Client: The target is the hydrogenase expression/formation protein HupD from Bradyrhizobium diazoefficiens: MPTSSQDNRILVLGIGNILWADEGFGVRAVEEFHRRYAVPDNVTILDGGTQGLYLVNYLEEADRLIVFDAIDYGLEPGRLKLVRDDEVPRFTGAKKMSLHQTGFQEVISAADLLGRCPKHLVLIGCQPLDLEDWGGPLTPPVRDQIAPSIDLACQVLAEWGVTVSRRSAPLAESERLLANDIDHANYEMRPA

My starting design is this minibinder: SDQLKVYAMFMFVRILRIEGIDASKEEQKELAREILERVEKDANNEESALEIVKEIIKEFLQR

Predicted starting complex, target first:
């Protein structure tokens, strides 16, 4: 079976807003994945704290996609749910959703309407406990799922024929994955 | 251009979500098709592409 870099370009994406407690799960998961694992050249790790429009272009250039996100499916807080391909929610059937819960669905919906979704798609979602604590950290039930969610991502990568290497020591803070310098500005926002 | 189509489609989805516009999956596909056709024909920049998106959503809401 022929393989090429275009047929196996993989994007590992974290989505969410770290300023709103458990809404930061996806970004925190991808940051920790980057810190702990070395990936081959066909894998791109991306903090989706950048604008949604920009993310649509990244999806178009990926053959396979893994997404970490906080998802309110009405499950117990901290419950992980792995959803694949056609089962990954688009915005159909969903009633008006809160602004805190829609980042990835907008991106994938736009890509889908353009006919440019990656061929293989996995959503690793974590049920949040708290989405409203501005400036708050991940809650314990959600925070405890970072490592298991990364384990799931590694299993998916293995299914796709990709082996990642656990680093002997995690990357230093100066080497961490950063979306933009805007994380610091957003973190310092004042209450109205 | 192709970037204008991506921009228009993202803005379409964003407006539907932010404004809470209730459109079925089939309606969204039809609106998307209309947007992409008009953007290809008439849009010269992001501003004109966005105006096309707004016009089509406005027409949909008046049905």
């Amino acid at each position: 079976m022929p393989t090429s870099s275009q047929d196996n370009r993989i994007l590992v994406l974290g989505i969410g807003n770290i300023l709103w407690a458990d809404e930061g799960f996806g970004v925190r998961a991808v940051e920790e994945f980057h810190r702990r694992y070395a990936v081959p050249d066909n894998v791109t790790i991306l903090d989706g704290g950048t604008q949604g429009l920009y993310l649509v272009n990244y999806l178009e250039e990926a053959d396979r996609l893994i997404v970490f996100d906080a998802i309110d499916y009405g499950l117990e807080p901290g419950r992980l749910k792995l959803v694949r391909d056609d089962e990954v929610p688009r915005f159909t059937g969903a009633k008006k959703m809160s602004l805190h819960q829609t980042g990835f669905q907008e991106v994938i919906s736009a890509a889908d309407l353009l006919g440019r979704c990656p061929k293989h798609l996995v959503l690793i979602g974590c049920q949040p406990l708290d989405l409203e604590d501005w400036g708050g950290p991940l809650t314990p039930p959600v925070r405890d799922q970072i490592a298991p969610s990364i384990d799931l991502a590694c299993q998916v990568l293995a299914e796709w024929g990709v082996t990642v290497s656990r680093r002997s020591a995690p990357l230093a803070e100066s080497e961490r994955l950063l979306a933009n310098d805007i994380d610091h500005a957003n973190y310092e926002m004042r209450p109205a | 251009s192709d970037q204008l189509k991506v921009y228009a489609m993202f803005m379409f989805v964003r407006i539907l979500r932010i404004e809470g516009i209730d459109a079925s999956k089939e309606e969204q596909k039809e609106l998307a098709r209309e947007i992409l056709e008009r953007v290809e024909k008439d849009a010269n920049n992001e501003e004109s592409a966005l105006e096309i998106v707004k016009e089509i959503i406005k027409e949909f809401l008046q049905r």

Consultant: Every structure and change in binding I describe is predicted, not measured.

Client: Would ordering M9I+F10Y give me a better binder than I have now?

Consultant: Yes, a better binder by prediction, so this mutant becomes the running best. Both positions lie in the binder's first helix and keep their partners: I9 sits against target A110, L113 and L114, and Y10 against target G52 and L53. The more rigid isoleucine may suit that nonpolar patch, while tyrosine keeps the ring and adds a hydroxyl. Neither mutation can be credited separately.

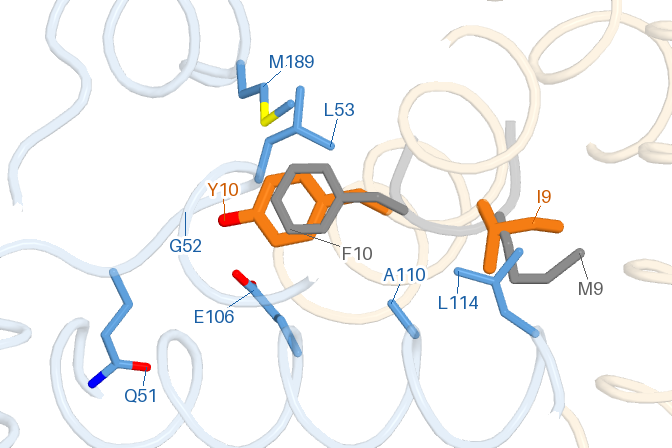
F10Y and M9I near target G52, L53, A110 and L114, with old side chains gray, new ones orange and target residues blue. Here and below, any dashes link polar atoms that lie close in one sampled model; the text follows the consensus of the predictions, so the two can differ.

Client: Is Y10N+R17F+E19Y+G20V expected to be affinity-enhancing or affinity-reducing?

Consultant: Expected to be strongly reducing, and no reliable bound arrangement emerges. The binder gives up the Y10 ring that covers target G52 and L53, and the R17 side chain that lies along target F91, M97 and E106. Its E19 and G20 only graze the target loop around K96, so I suspect the first two mutations more.

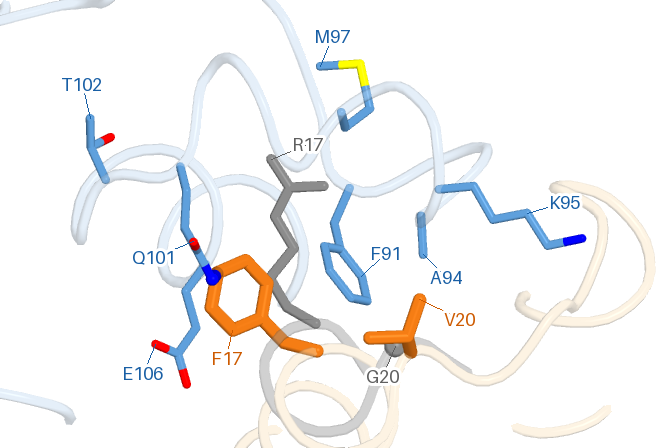
R17F and G20V with target F91, A94, M97 and E106.

Client: Is K5R+K25Y+E55Q harmful or helpful?

Consultant: Slightly helpful, the prediction suggests, and it becomes the running best. In the binder's second helix, K25 has no lasting partner, whereas Y25 rests against target D112 and hydrogen-bonds to it. Binder R17 also gains contact with target Q105. Position 5 still just brushes target L114, and position 55 stays clear of the interface. A tyrosine hydroxyl pairs well with a carboxylate, making K25Y the likeliest contributor, though it isn't isolated.

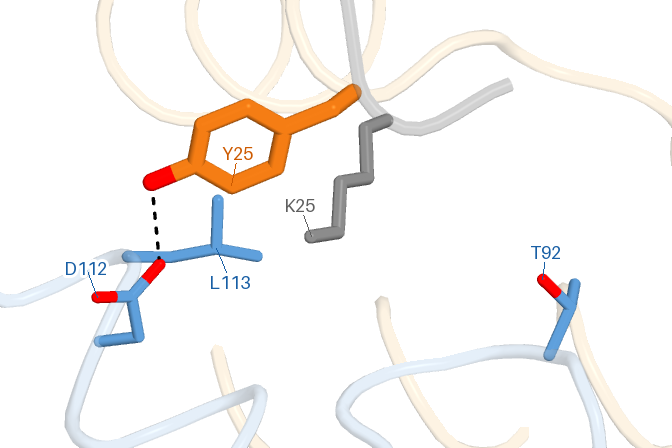
K25Y with target T92, D112 and L113.

Client: Up, down, or flat: binding after Q3A+Q28K?

Consultant: Flat, as modelled, so the running best stands. Binder position 3 loses a faint contact with target N57, and position 28 exchanges packing against target F91 for a light touch on L113. The binder shifts, gaining a hydrogen bond from its Y10 to target Y187 but losing the salt bridge from its R14 to target E106. These changes may cancel.

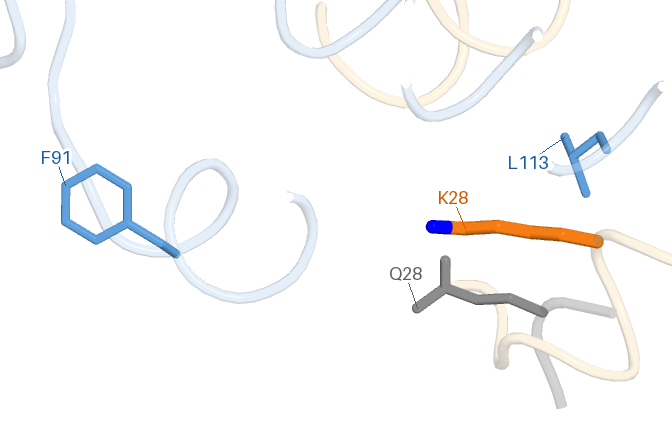
Q28K with target F91 and L113.

Client: Is it true that I9F+R17V+G20E+K29D would leave binding to the target unaffected?

Consultant: No, predicted binding would drop sharply, with no credible pose left. Phenylalanine may be too bulky where binder I9 meets target A110, L113 and L114, and valine cannot reproduce binder R17's hydrogen bond to target Q105. The new acidic residues replace ones that only skim target K96 and L113. Any of these could share the blame.

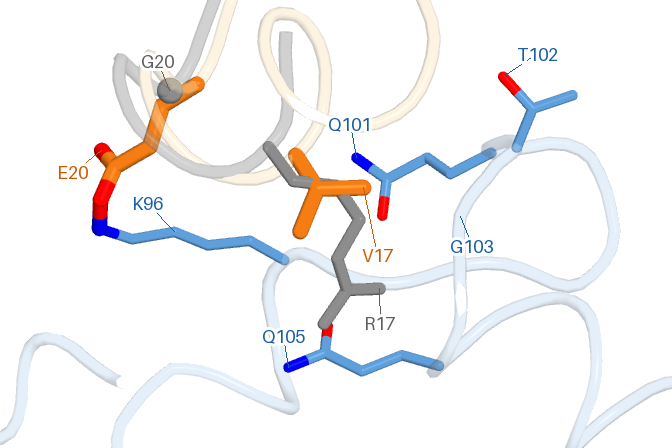
R17V and G20E with target K96, T102 and Q105, the old binder laid onto the new pose.

Client: What's Q3A+I18M+D42Y likely to do to binding?

Consultant: Likely nothing, going by the prediction, so it isn't kept. Binder positions 3 and 18 lose marginal contacts with target N57 and K96, and position 42 has no steady partner either way. Elsewhere, binder R14's salt bridge to target E106 goes while binder V13 reaches target F91, possibly an even trade.

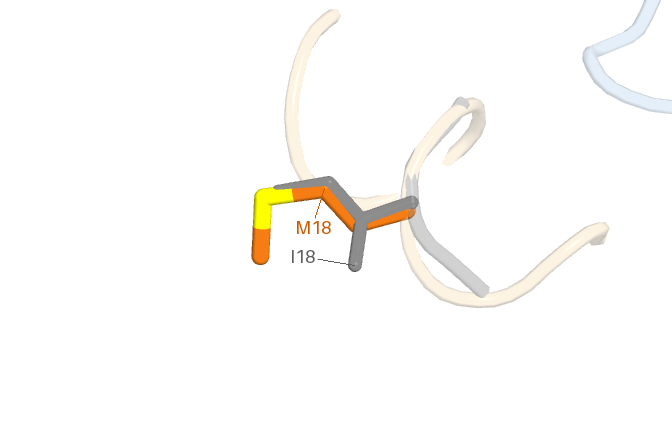
I18M, with the old binder laid onto the new pose and no target residue near enough to draw.

Client: Would ordering R14K+Q28W+A32L give me a better binder than the running best?

Consultant: No, a far worse binder is predicted, one that cannot be placed with confidence. In the running best, the small A32 sits against target L113 and Q28 against target F91, so enlarging both may push the second helix away. Lysine keeps the positive charge that binder R14 offers target E106, making it the less obvious suspect.

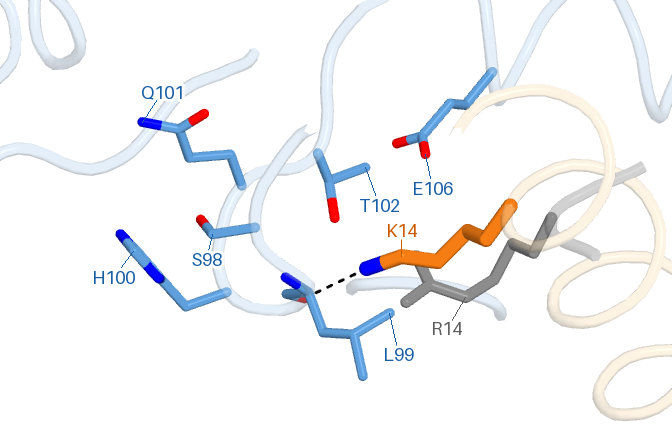
R14K with target L99, Q101, T102 and E106.

Client: Is I9W+Y10L+R14K expected to enhance or reduce affinity?

Consultant: Expected to reduce it greatly, again without a dependable pose. Tryptophan may overfill the space binder I9 occupies beside target A110, L113 and L114, echoing the mutant with I9F. Leucine lacks the flat ring that binder Y10 lays over target G52 and L53. R14K appears in the previous mutant too, so I cannot clear it.

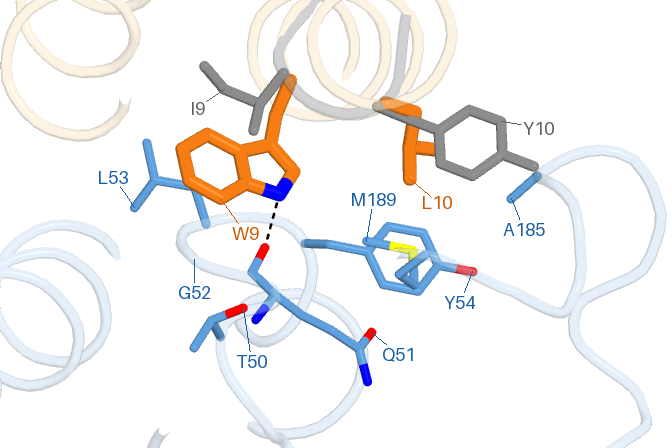
I9W and Y10L with target Q51, G52, L53 and Y54, the old binder laid onto the new pose.

Client: Is S24T+L36I harmful or helpful?

Consultant: Neither, by prediction, and the running best is unchanged. Binder position 24 is in a loop with no stable target contact. In the second helix, I36 reaches target L114 less well than leucine does. Binder R17 also leaves target F91 and hydrogen-bonds to the backbone of target K95, with no evident net effect.

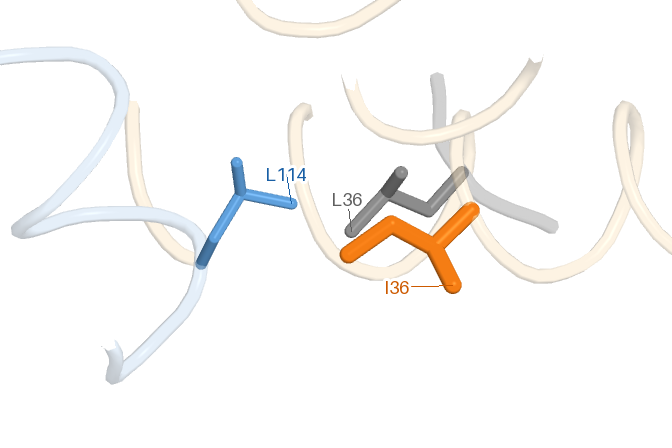
L36I with target L114.

Client: Up, down, or flat: binding after R5I+Y10F+F12H+Q28F?

Consultant: Down, as computed. Binder F12 packs against target L113, but the more polar histidine hardly reaches it, a plausible cause. Binder F10 still covers target G52 and L53 and adds E106 and V107, position 28 keeps target F91, and position 5 remains peripheral. Losing the Y10 hydroxyl could also matter, though the contacts don't show how.

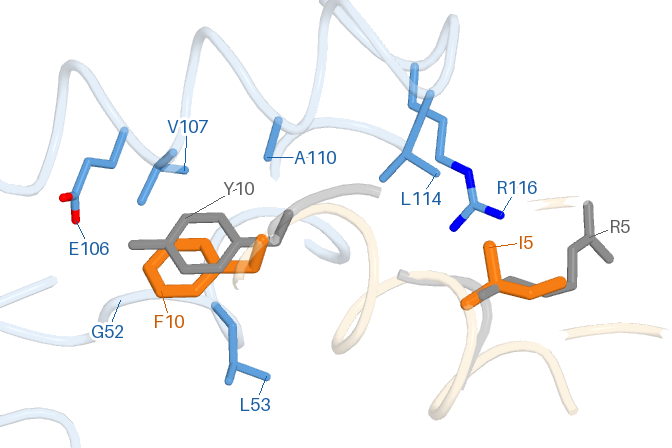
Y10F and R5I with target G52, L53, E106, V107, L114 and R116.

Client: Is it true that R17L+K29F would leave binding unaffected?

Consultant: No, binding is predicted to drop. Binder L17 retains target F91 and M97 but loses arginine's contact with target E106 and its hydrogen bond to target Q105. Binder F29 gains packing against target D112 and L113, while binder Y25 loses its packing on that aspartate. I infer that position 17 needs a polar tip as well as a nonpolar stem, although F29 may also disturb its neighbour.

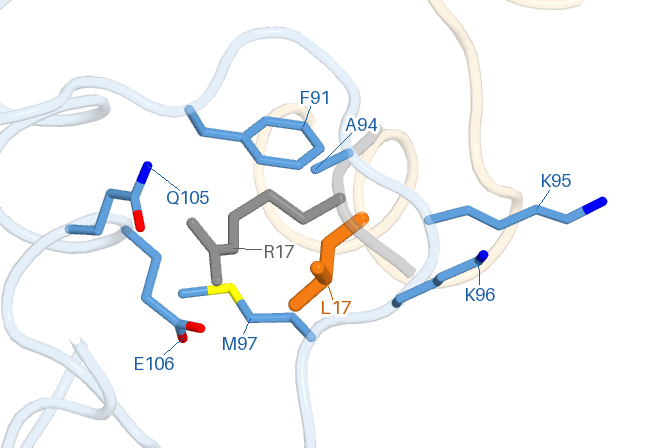
R17L with target F91, M97, Q105 and E106.

Client: What's Q3A+N44R+K54R+L61E likely to do to binding?

Consultant: Likely enhance it, according to the prediction, and this mutant becomes the running best. The contacts don't explain why. Binder A3 loses a faint touch on target N57, while position 44 in a loop and positions 54 and 61 in the third helix have no steady target contact. Q3A also appears in two neutral mutants, so the other mutations may act indirectly, perhaps through the fold or surface charge.

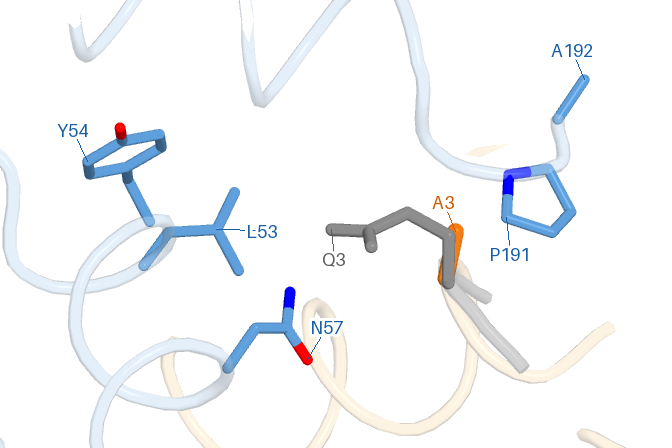
Q3A with target L53, Y54, N57, P191 and A192.

Client: Would ordering R5S+V6F+I18F give me a better binder than I have now?

Consultant: No, an equivalent binder is expected, so it isn't carried forward. Binder S5 removes a positive charge near target R116, and F6 adds target V107 and A110 to valine's partners, L53, V56 and L114. However, binder position 18 loses target L99, the pose moves, and binder A32 leaves target L113. The gains may simply offset the losses.

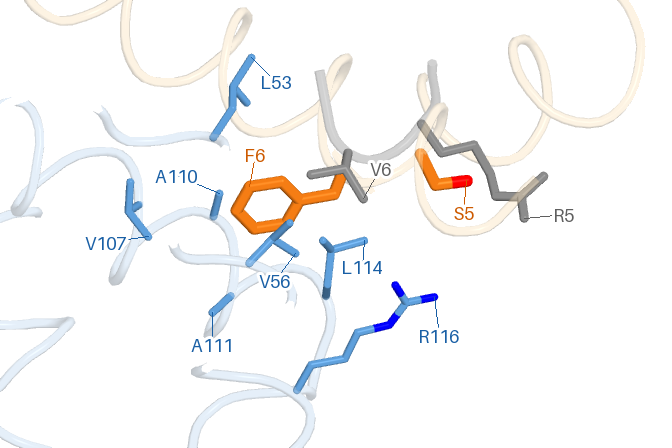
V6F and R5S with target L53, V56, V107, A110, L114 and R116.

Client: Is R14V+G20F+E46M expected to be affinity-enhancing or affinity-reducing?

Consultant: Expected to be neither, so the running best stays. Binder V14 still touches target E106 but cannot form a salt bridge, and F20 and M46 make no consistent contact. That bridge therefore looks dispensable here, perhaps because binder R17 pairs with the same glutamate in the running best. It also weakens the case against R14K in the earlier mutants.

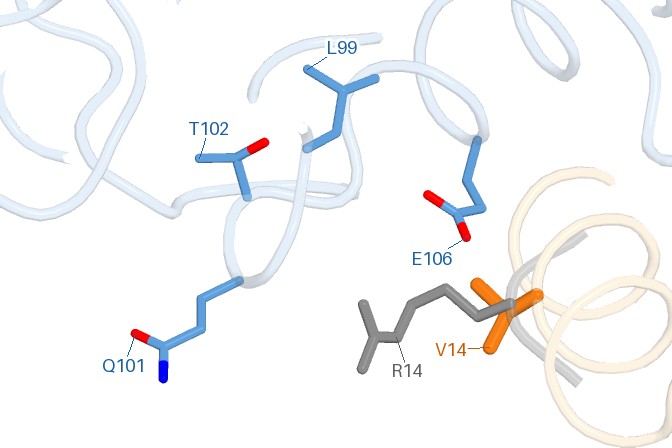
R14V with target L99, Q101, T102 and E106.

Client: Is R14H+R17W+D22Q+A32Y harmful or helpful?

Consultant: Very harmful, by prediction, with no trustworthy placement on the target. Both binder arginines that pair with target E106 disappear together, and a large tyrosine replaces the alanine tucked against target L113. Lost charge pairing, crowding or both could be responsible. Binder D22 has no regular contact to lose.

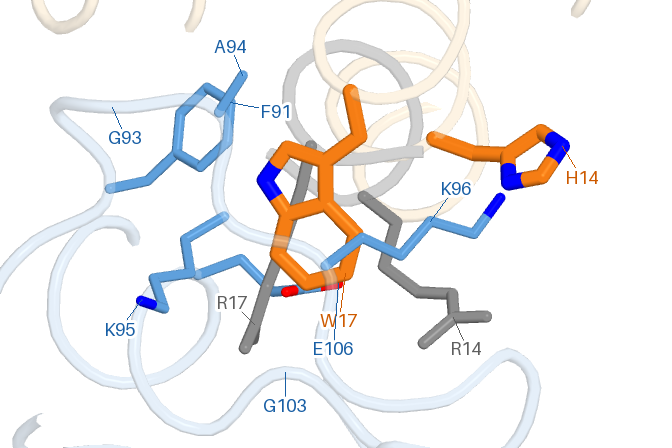
R17W and R14H with target F91, A94, K96 and E106.

Client: Up, down, or flat: binding after L36I+Q62N?

Consultant: Flat in the prediction, so it is left behind. Binder I36 again loosens leucine's contact with target L114, and position 62 stays off the interface. Binder A3 gains a backbone hydrogen bond with target A192, without apparent benefit. Both mutants containing L36I are neutral, suggesting that close packing there is not essential.

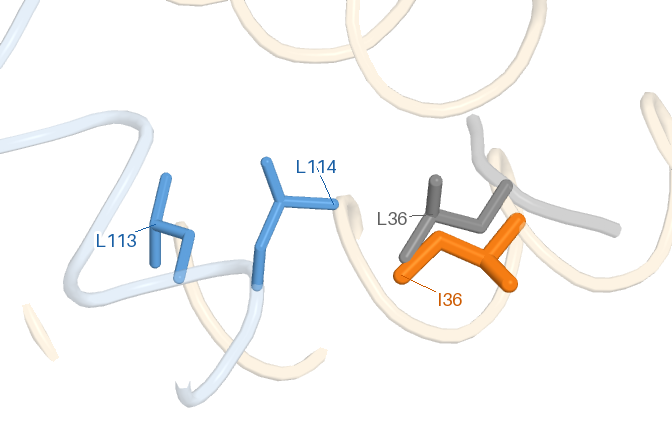
L36I with target L113 and L114.

Client: Is it true that S1Y+D22I would leave binding to the target unaffected?

Consultant: Yes, essentially unaffected as modelled, and the running best holds. Both are binder loop positions with no settled partner beforehand. Y1 finds none, and I22 only grazes target A94. Extra nonpolar surface presumably offers little when so little of it meets the target.

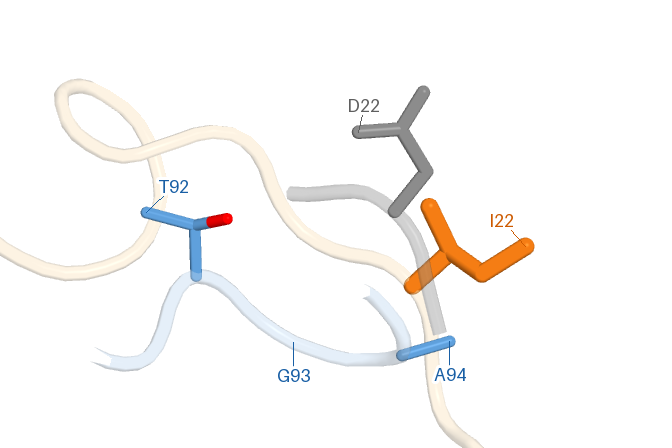
D22I with target T92, G93 and A94.

Client: What's R5K+D22P+E47A+F60Y likely to do to binding?

Consultant: Likely nothing, the prediction says. Binder K5 keeps the positive charge and only brushes target L114, while the other mutated positions remain off the interface. The binder shifts so that its Y7 and M11 meet target Y187, but its D2 approaches the like-charged target E60, which may offset that.

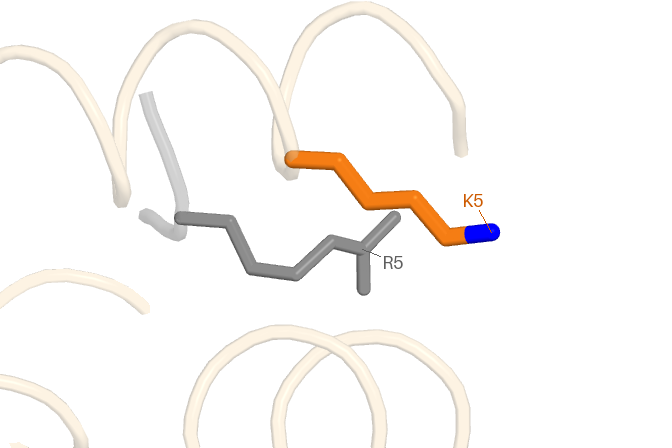
R5K, with no target residue near enough to draw.

Client: Which design is best overall?

Consultant: The one combining M9I+F10Y, K5R+K25Y+E55Q and Q3A+N44R+K54R+L61E. It is predicted to be far better than the start, with moderate confidence in the modelled interface. Its sequence is: SDALRVYAIYMFVRILRIEGIDASYEEQKELAREILERVEKDARNEESALEIVRQIIKEFEQR

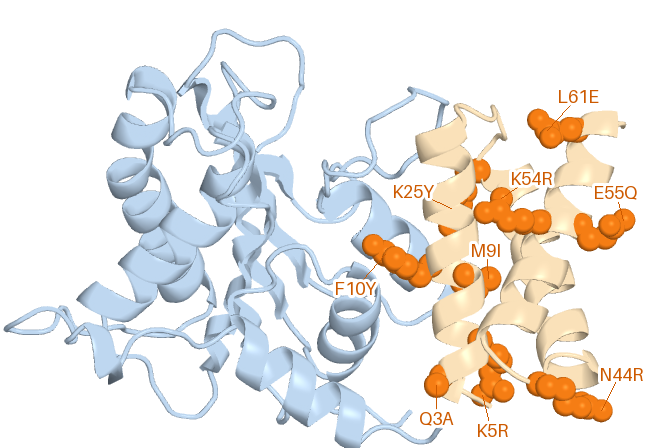
The final complex, with the target pale blue, the binder pale orange and side chains that differ from the start as orange spheres.

Client: So what does this target want from a binder?

Consultant: The predictions favor a nonpolar face on the binder's first helix, built from V6, Y7, I9, Y10, F12 and V13, against target G52, L53, V56, A110, L113 and L114. That means a medium aliphatic side chain at 9, an aromatic ring at 10, probably tyrosine, and a hydrophobic residue at 12, while 6 seems to tolerate more bulk. They also favor arginine at binder position 17, within reach of target Q105 and E106. On the second helix, they favor a small residue at 32 against target L113, and possibly tyrosine at 25 for target D112.

Avoid large aromatics at binder position 9, nonaromatic residues at 10, hydrophobic replacements at 17 and bulk at 32, since every mutant carrying one is predicted to bind worse. The salt bridge from binder R14 and snug packing at position 36 look more negotiable. Because the mutations always come in groups, each of these preferences remains an inference.